# Reviewing a minibinder against a Suillus ricin B lectin domain

The binder covers a patch of strands and loops on a ricin B lectin domain-containing protein from Suillus. The surface is rich in aspartates, with exposed tyrosine, valine, leucine and methionine side chains offering nonpolar contact.

Target sequence, possibly one domain of the protein: MSGFCGRVTNVKYYDVPLTVDDGGDEWTGIYRWDEPTQTHLMAVKNNAAADTYLAWDDDMMAGTSDREYWWNLFTTQGKMAFRVPNKPGSTEGFYTLHMEADLSIILKYQVGDPTDAQLWTVLDE

Starting binder, 76 residues: SPEPVTLETYKALLERAIAALEKIGIPEFNGLLAEAKEKKAVVEAGIEAGSMSREAQRKVRVTLIKVAKAIRKYNQ

Predicted starting complex, target first:
């Protein structure tokens, strides 16, 4: 897995770009392999807003941080899920970036593989 | 399978957001309620014109997200 640059769309809600706040809807994914934990990590930087990274808040909704936030990255067939382990080191369940039908973006607890509402792909430029 | 999001969908979501804010009815939401009504008018114009720019659609999504966050915090 390598990084990406561009708009990212939800697999279930097609052609709806990842949008969090007043920043633009173009992002740069910065990939990191974490050798000690054997974990694929990704920080997701907003291309328009300085020092702005995809994160989440105490309400379990997508938000931004002024520091890199390293998501647990899951990939399947060119699609990505952005996850937070339910406990440090856990592999059983993840709070996963999820688009709801009202187009809000939350962290939703998921056991097993991500659903289509939790999968994201890069849009053509 | 993919579910396309249309301008009519944006309008329906804004109508739901407005109704939810009005049901709560606190003064702290007056600005956000005005913002949601403004965005609904923009979407209605886009439906009439048969299109709406990508940037205008992004701004509608930002407003919907703001409403969702505000209501979620209120209900905690």
């Amino acid at each position: 897995m390598s990084g990406f640059c561009g708009r990212v769309t939800n697999v279930k809600y097609y052609d709806v770009p990842l949008t969090v706040d007043d920043g633009g809807d173009e992002w740069t994914g910065i990939y990191r392999w974490d050798e000690p934990t054997q974990t694929h990590l990704m920080a997701v930087k907003n291309n328009a807003a300085a020092d702005t990274y995809l994160a989440w808040d105490d309400d379990m909704m997508a938000g931004t941080s002024d520091r890199e936030y390293w998501w647990n990255l899951f990939t399947t067939q060119g699609k990505m899920a952005f996850r937070v382990p339910n406990k440090p080191g856990s592999t059983e369940g993840f709070y996963t970036l999820h688009m709801e039908a009202d187009l809000s973006i939350i962290l939703k607890y998921q056991v097993g593989d991500p659903t289509d509402a939790q999968l994201w792909t890069v849009l053509d430029e | 399978s993919p579910e396309p999001v249309t301008l009519e969908t944006y309008k329906a979501l804004l109508e739901r957001a407005i109704a939810a804010l009005e049901k709560i009815g606190i003064p702290e939401f007056n600005g956000l309620l005005a913002e949601a009504k403004e965005k609904k008018a923009v979407v209605e114009a886009g439906i009439e014109a048969g299109s709406m720019s990508r940037e205008a659609q992004r701004k509608v999504r930002v407003t919907l997200i703001k409403v969702a966050k505000a209501i979620r915090k209120y209900n905690q």

The binder's third helix runs along the acidic surface, from target Asp21 and Asp25 to target Asp57 and Asp59. Its N-terminal loop and first helix cover target Tyr14, Val16 and Leu103. Below, target residues are labelled as such, and all others belong to the binder.

Every structure and effect on binding described here is a computational prediction, not an experimental measurement. Each design is compared with its parent, the best design up to that point.

## 1. Val62 to Ala, Lys73 to Ala

Mutating both Val62 and Lys73 to Ala is strongly disfavored by the calculation. In the parent, these third-helix residues rest against target Asp21 and Asp59, respectively. The mutant cannot be placed reliably on the target, perhaps because alanine is too short to keep those contacts, but this design does not separate the two mutations.

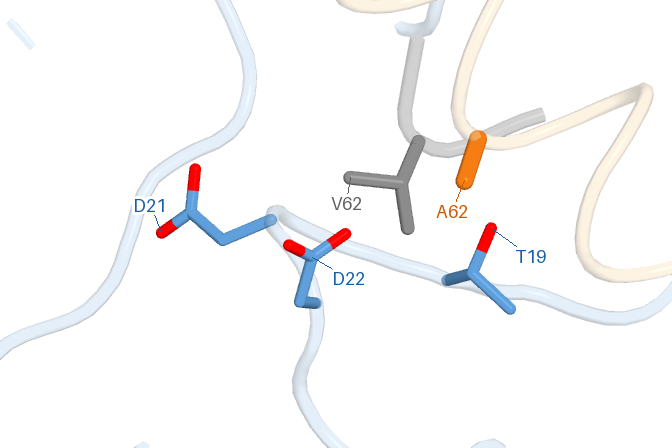
Val62 to Ala, with the old side chain in gray, the new one in orange, and target Thr19, Asp21 and Asp22 in blue. Only one of the repeated predictions is pictured each time, with dashes for its possible hydrogen bonds; the description keeps to bonds found in a majority of the models.

## 2. Arg16 to Asn

With Arg16 to Asn, predicted binding is stronger, and this design becomes the parent. Neither side chain at this first-helix position holds a steady contact with the target. Elsewhere, Arg58 loses its packing against target Gly24, as does Arg61 against target Thr19, so the contacts do not explain the gain.

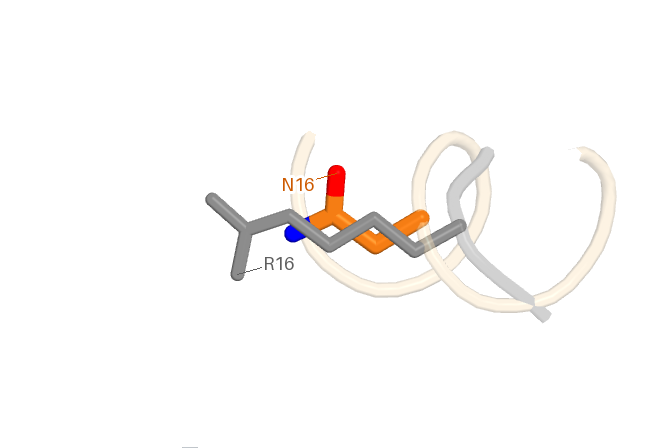
Arg16 to Asn, with no target residue near enough to draw.

## 3. Ile65 to Trp, Lys69 to Ala

Combining Ile65 to Trp with Lys69 to Ala makes predicted binding much weaker. On the third helix, tryptophan gives up isoleucine's contact with target Thr19, keeps target Val20, and reaches target Asp21, Met61 and the backbone of target Ala62. Ala69 still touches target Met61 but cannot form lysine's salt bridge to target Asp57. The lost charge pair, the bulky ring or both may outweigh the added contacts.

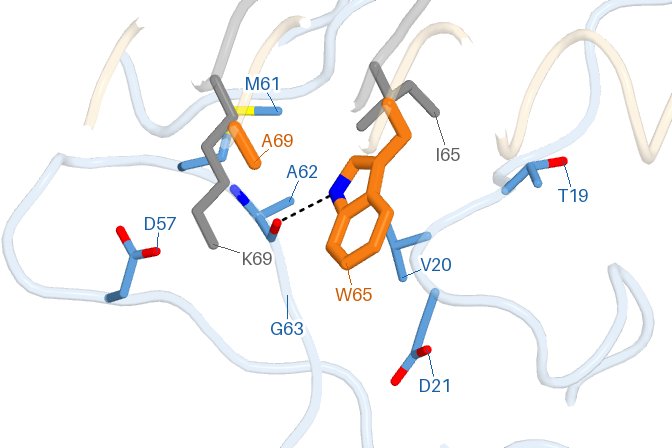
Ile65 to Trp and Lys69 to Ala, among target residues including Thr19, Val20, Asp21, Asp57 and Met61.

## 4. Pro4 to Arg

The Pro4 to Arg design underperforms in silico. Proline, in the N-terminal loop, only grazes target Tyr14 and Asp15, and arginine finds no lasting partner. Nearby, Pro2 loses contact with target Tyr14 and Val5 with target Val16, suggesting that the rigid proline helps position its neighbors in this parent.

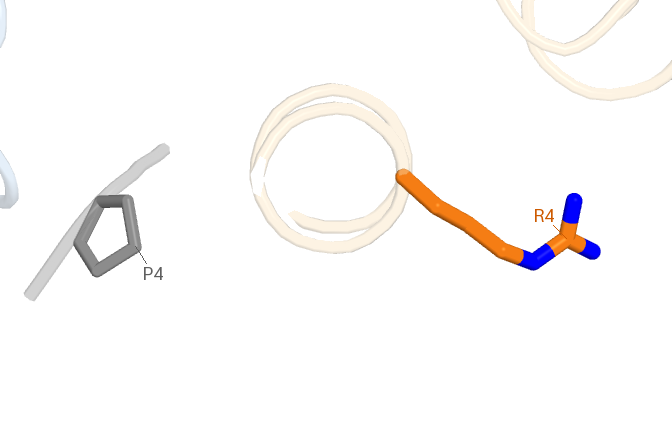
Pro4 to Arg, with the old binder laid onto the new pose and no target residue within drawing range.

## 5. Glu3 to Ser, Lys73 to Phe

With Glu3 to Ser and Lys73 to Phe, the modelled interface deteriorates sharply. Glu3 lightly brushes target Tyr13 and Tyr14, and serine brushes only the latter. Position 73 stays in marginal contact with target Asp59, while Arg72 stops packing against that aspartate. Removing a positive charge beside an acid may be costly, but neither mutation is isolated.

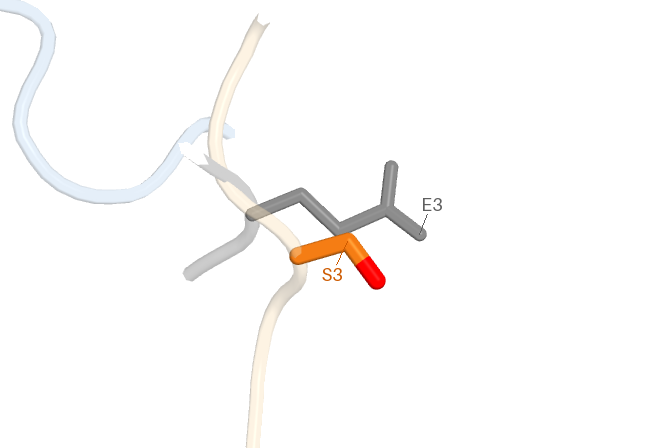
Glu3 to Ser, with no target residue close enough to show.

## 6. Val62 to Ala

Val62 to Ala alone is predicted to bind far worse. The parent's valine sits against target Asp21 and Asp22, and the mutant has no dependable binding pose. Valine's branched side chain probably fills space beside this loop that alanine cannot. This mutation could therefore account for design 1 without any effect from position 73.

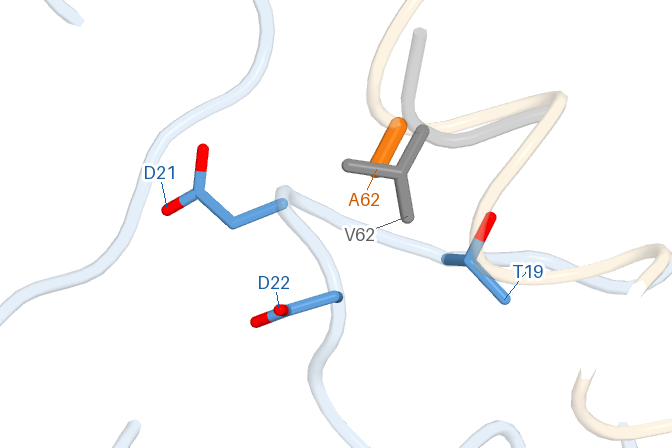
Val62 to Ala beside target Thr19, Asp21 and Asp22.

## 7. Glu3 to Arg, Ile65 to Leu

Glu3 to Arg together with Ile65 to Leu is disfavored by the calculation. Arg3 only skims target Lys12, Tyr14 and Asp15. Leu65 keeps target Val20 but loses target Thr19, and target Asp22 exchanges its contact with Val62 for a salt bridge with Arg58. As in design 3, isoleucine's shape may fit best, though a second mutation again clouds the reading.

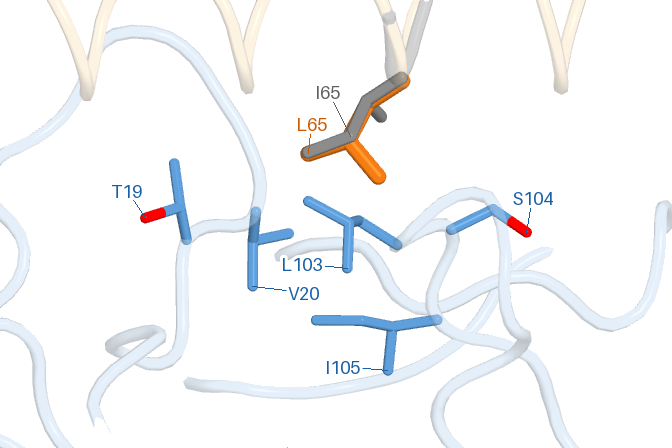
Ile65 to Leu near target Thr19, Val20, Leu103, Ser104 and Ile105.

## 8. Arg72 to His

Changing Arg72 to His leaves predicted binding much weaker. Histidine still lies against target Asp59 and Met61, but arginine's hydrogen bond to the backbone of target Asp59 is gone. Lys69 also shifts its salt bridge from target Asp57 to target Asp21. This end of the third helix appears to need arginine's reach and hydrogen bonding, and possibly its charge.

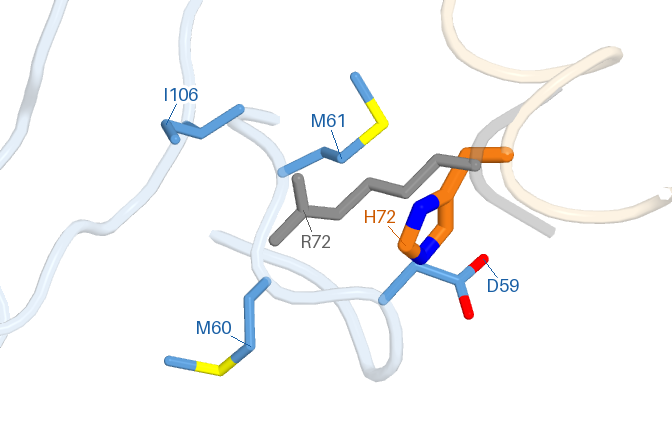
Arg72 to His beside target Asp59, Met60, Met61 and Ile106.

## 9. Pro4 to Arg, Leu7 to Ile

The design pairing Pro4 to Arg with Leu7 to Ile outperforms its parent in silico, and both mutations carry forward. Neither new residue contacts the target steadily, but Glu3 and Val5 now press against target Tyr13. In this new parent, Glu3 also makes backbone-to-backbone hydrogen bonds with target Lys12 and Tyr14, and a salt bridge with that lysine.

Pro4 to Arg alone is disfavored on the same background in design 4, so Ile7 makes the difference, at least alongside Arg4. It may act from the first helix by adjusting how the loop lies.

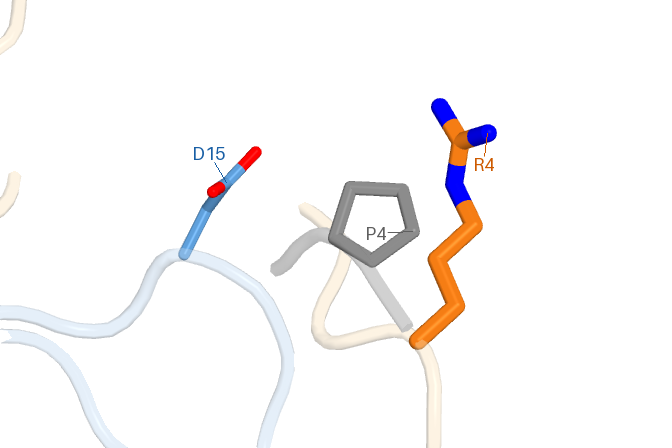
Pro4 to Arg near target Asp15.

## 10. Glu3 to Leu, Tyr10 to Met

Glu3 to Leu plus Tyr10 to Met is predicted to bind much worse. Leucine cannot replace glutamate's salt bridge to target Lys12, and methionine removes the first-helix ring that rests on target Leu103. Either loss could matter, and the mutant's placement is too uncertain to assign new contacts.

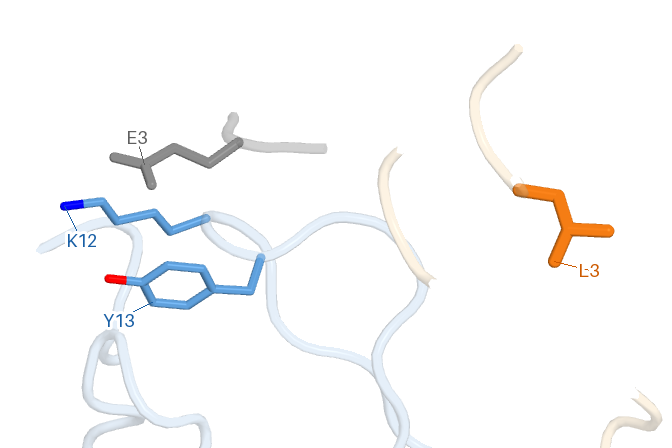
Glu3 to Leu, laid onto the parent's pose beside target Lys12 and Tyr13.

## 11. Glu3 to Val

Glu3 to Val is heavily disfavored by the calculation. No reliable pose emerges to replace the parent's pairing with target Lys12, Tyr13 and Tyr14. Valine has the same backbone groups available for hydrogen bonding, so the likely cause is the side chain: it lacks the negative charge, and its branching may hinder the loop's fit.

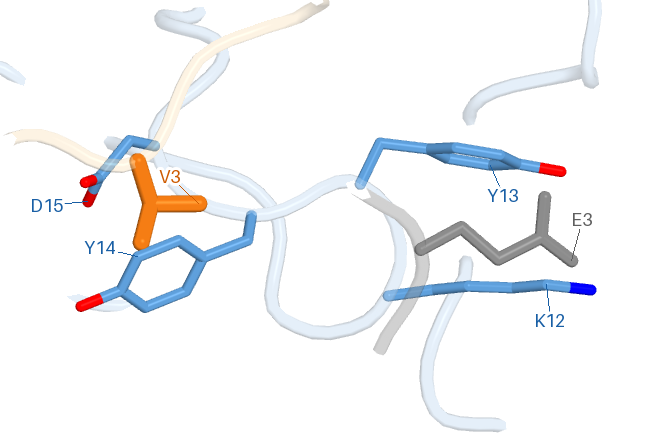
Glu3 to Val, superimposed on the parent's pose with target Lys12, Tyr13, Tyr14 and Asp15.

## 12. Glu3 to Val, Arg54 to Asp

When Glu3 to Val is joined by Arg54 to Asp, predicted binding is far weaker. Arg54, on the third helix, lies against the like-charged target Arg7, so an acid there could in principle relieve repulsion. The binder again lacks a trustworthy pose. Because Val3 alone has that effect, the result shows only that Asp54 does not rescue it.

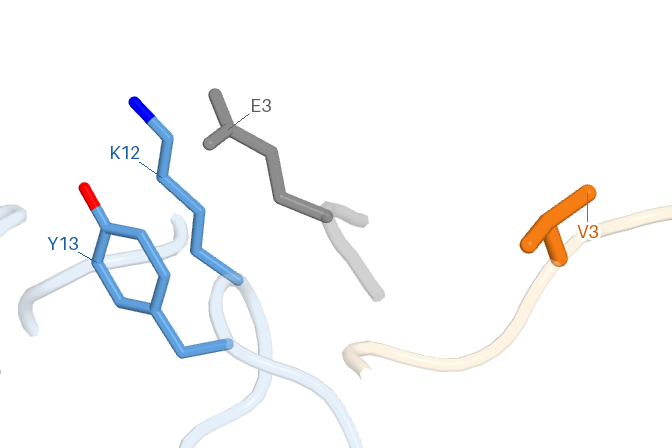
Glu3 to Val, overlaid on the parent's pose near target Lys12 and Tyr13.

## 13. Leu13 to Lys

After Leu13 to Lys, the modelled interface deteriorates. The first-helix leucine nestles against target Asp102 and Leu103; lysine keeps only the latter and adds a hydrogen bond to the backbone of target Ala101. Farther away, Arg54 gains a salt bridge with target Glu26, while Arg58 loses its hydrogen bonds to the backbone of target Asp22 and Gly23. The new polar contacts apparently do not repay the losses.

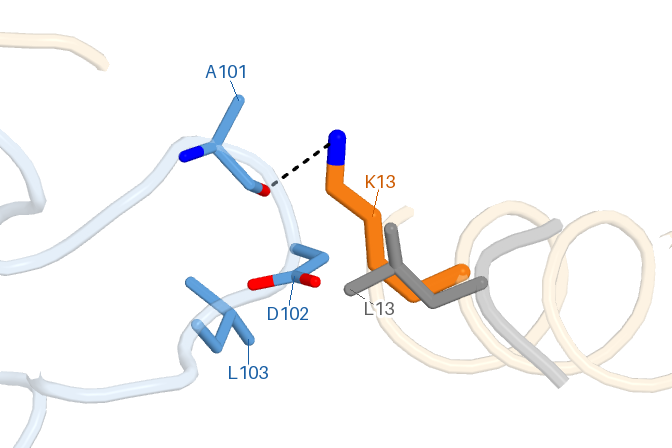
Leu13 to Lys beside target Ala101, Asp102 and Leu103.

## 14. Leu13 to Asn

Leu13 to Asn is predicted to bind worse. The polar asparagine stays against target Asp102 but loses target Leu103. Together with design 13, this suggests that the position benefits from a nonpolar side chain that spans both.

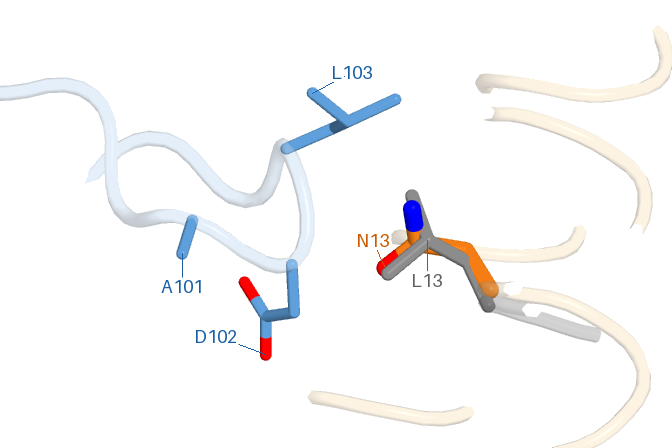
Leu13 to Asn with target Ala101, Asp102 and Leu103.

## 15. Arg4 to Ser, Asn16 to Arg

Arg4 to Ser with Asn16 to Arg leaves predicted binding essentially unchanged, and the parent is retained. Serine adds a glancing touch on target Tyr14, and position 16 still has no steady partner. Both positions may be tolerant in this background, or the two effects may cancel.

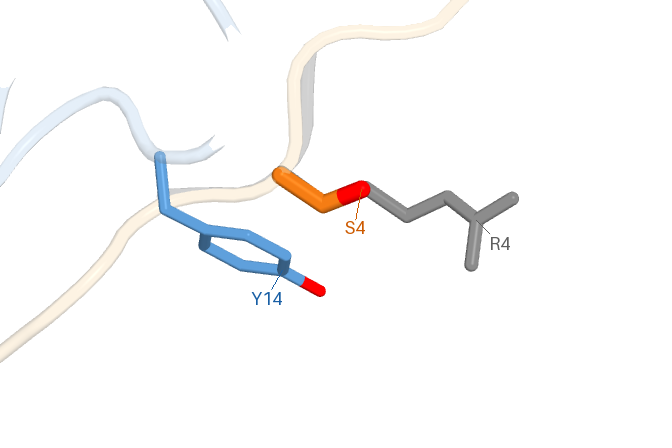
Arg4 to Ser near target Tyr14.

## 16. Val5 to His, Arg72 to His

Mutating both Val5 and Arg72 to His gives a design that underperforms badly in silico. His5 loses valine's contacts with target Tyr13, Val16 and Leu103, and Glu3 loses its backbone pairing with target Lys12 and Tyr14. His72 keeps target Met61 but lets go of target Asp59. Arg54 gains salt bridges to target Asp25 and Glu26, evidently without compensating. Since His72 alone is strongly disfavored in design 8, the share due to His5 is uncertain.

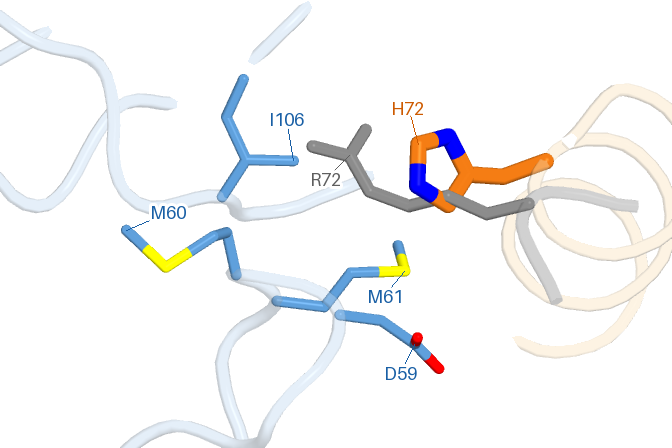
Arg72 to His near target Asp59, Met60, Met61 and Ile106.

## 17. Arg72 to Tyr

With Arg72 to Tyr, the modelled interface deteriorates greatly. The ring preserves contact with target Asp59 and Met61 but not the hydrogen bond to the aspartate's backbone. Arg58 also loses its bond to the backbone of target Asp22. As with histidine, packing alone seems insufficient here.

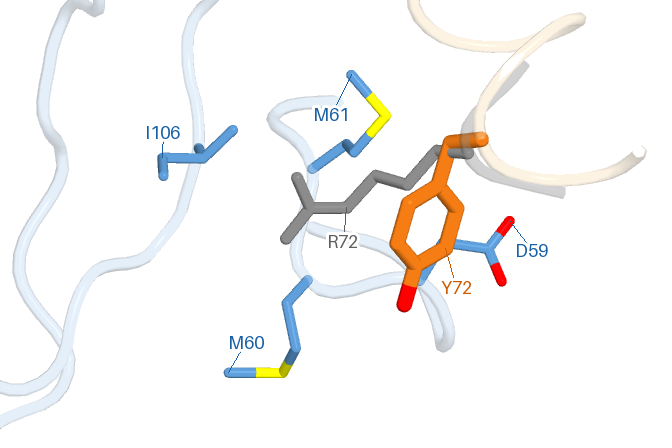
Arg72 to Tyr beside target Asp59, Met60, Met61 and Ile106.

## 18. Gly46 to Ala

Gly46 to Ala is favored by the calculation and is kept. This second-helix position has no steady target contact before or after, so the contacts offer no explanation. Alanine generally suits a helix better than glycine and may steady the binder's fold.

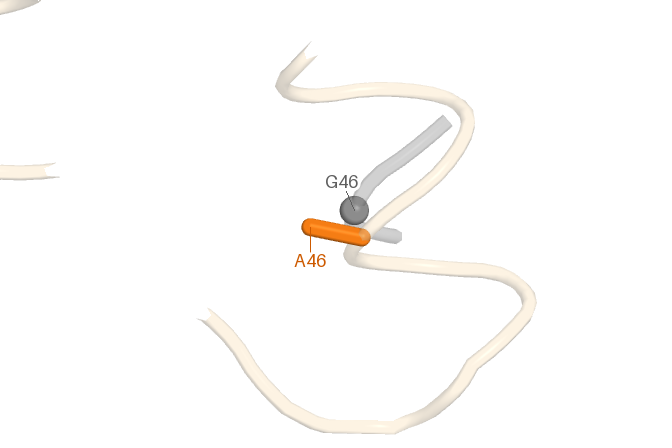
Gly46 to Ala, with no target residue near enough to appear.

## The final design and what the target wants

Design 18 is the best overall and is predicted to bind far better than the start. It carries Pro4 to Arg, Leu7 to Ile, Arg16 to Asn and Gly46 to Ala, none of which makes steady contact with the target.

Final sequence: SPERVTIETYKALLENAIAALEKIGIPEFNGLLAEAKEKKAVVEAAIEAGSMSREAQRKVRVTLIKVAKAIRKYNQ

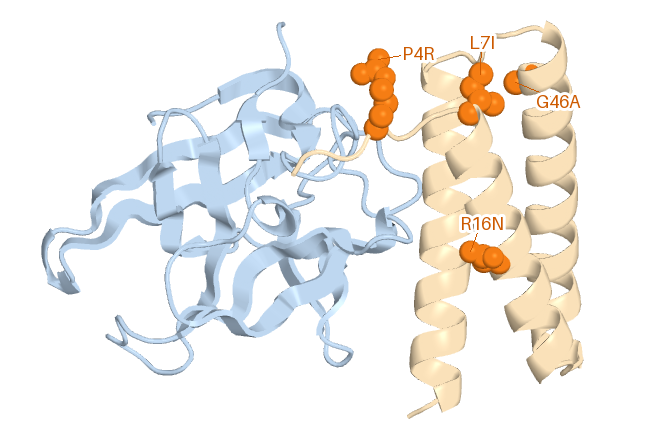
The whole final complex, with the target in pale blue, the binder in pale orange and side chains that differ from the start as orange spheres.

The predictions favor a third helix that combines long basic side chains with branched nonpolar ones. The clearest preferences are Arg72, bonded to the backbone of target Asp59, and Val62, against target Asp21 and Asp22. Ile65 on target Thr19 and Val20, and Lys69 paired with target Asp57, are supported only by double mutants. Arg58 and Arg61 engage target Asp25 but remain untested.

At the N-terminal end, the calculation favors Glu3 alongside target Lys12 to Tyr14, and nonpolar Leu13 across target Asp102 and Leu103. Val5 and Tyr10 also cover that leucine, although their contributions are not isolated.

The predictions argue against a ring at 72, alanine at 62, valine at 3 and polar residues at 13. They favor preserving the contacting side chains and seeking gains at supporting positions, such as 7 and 46, that may help hold them in place.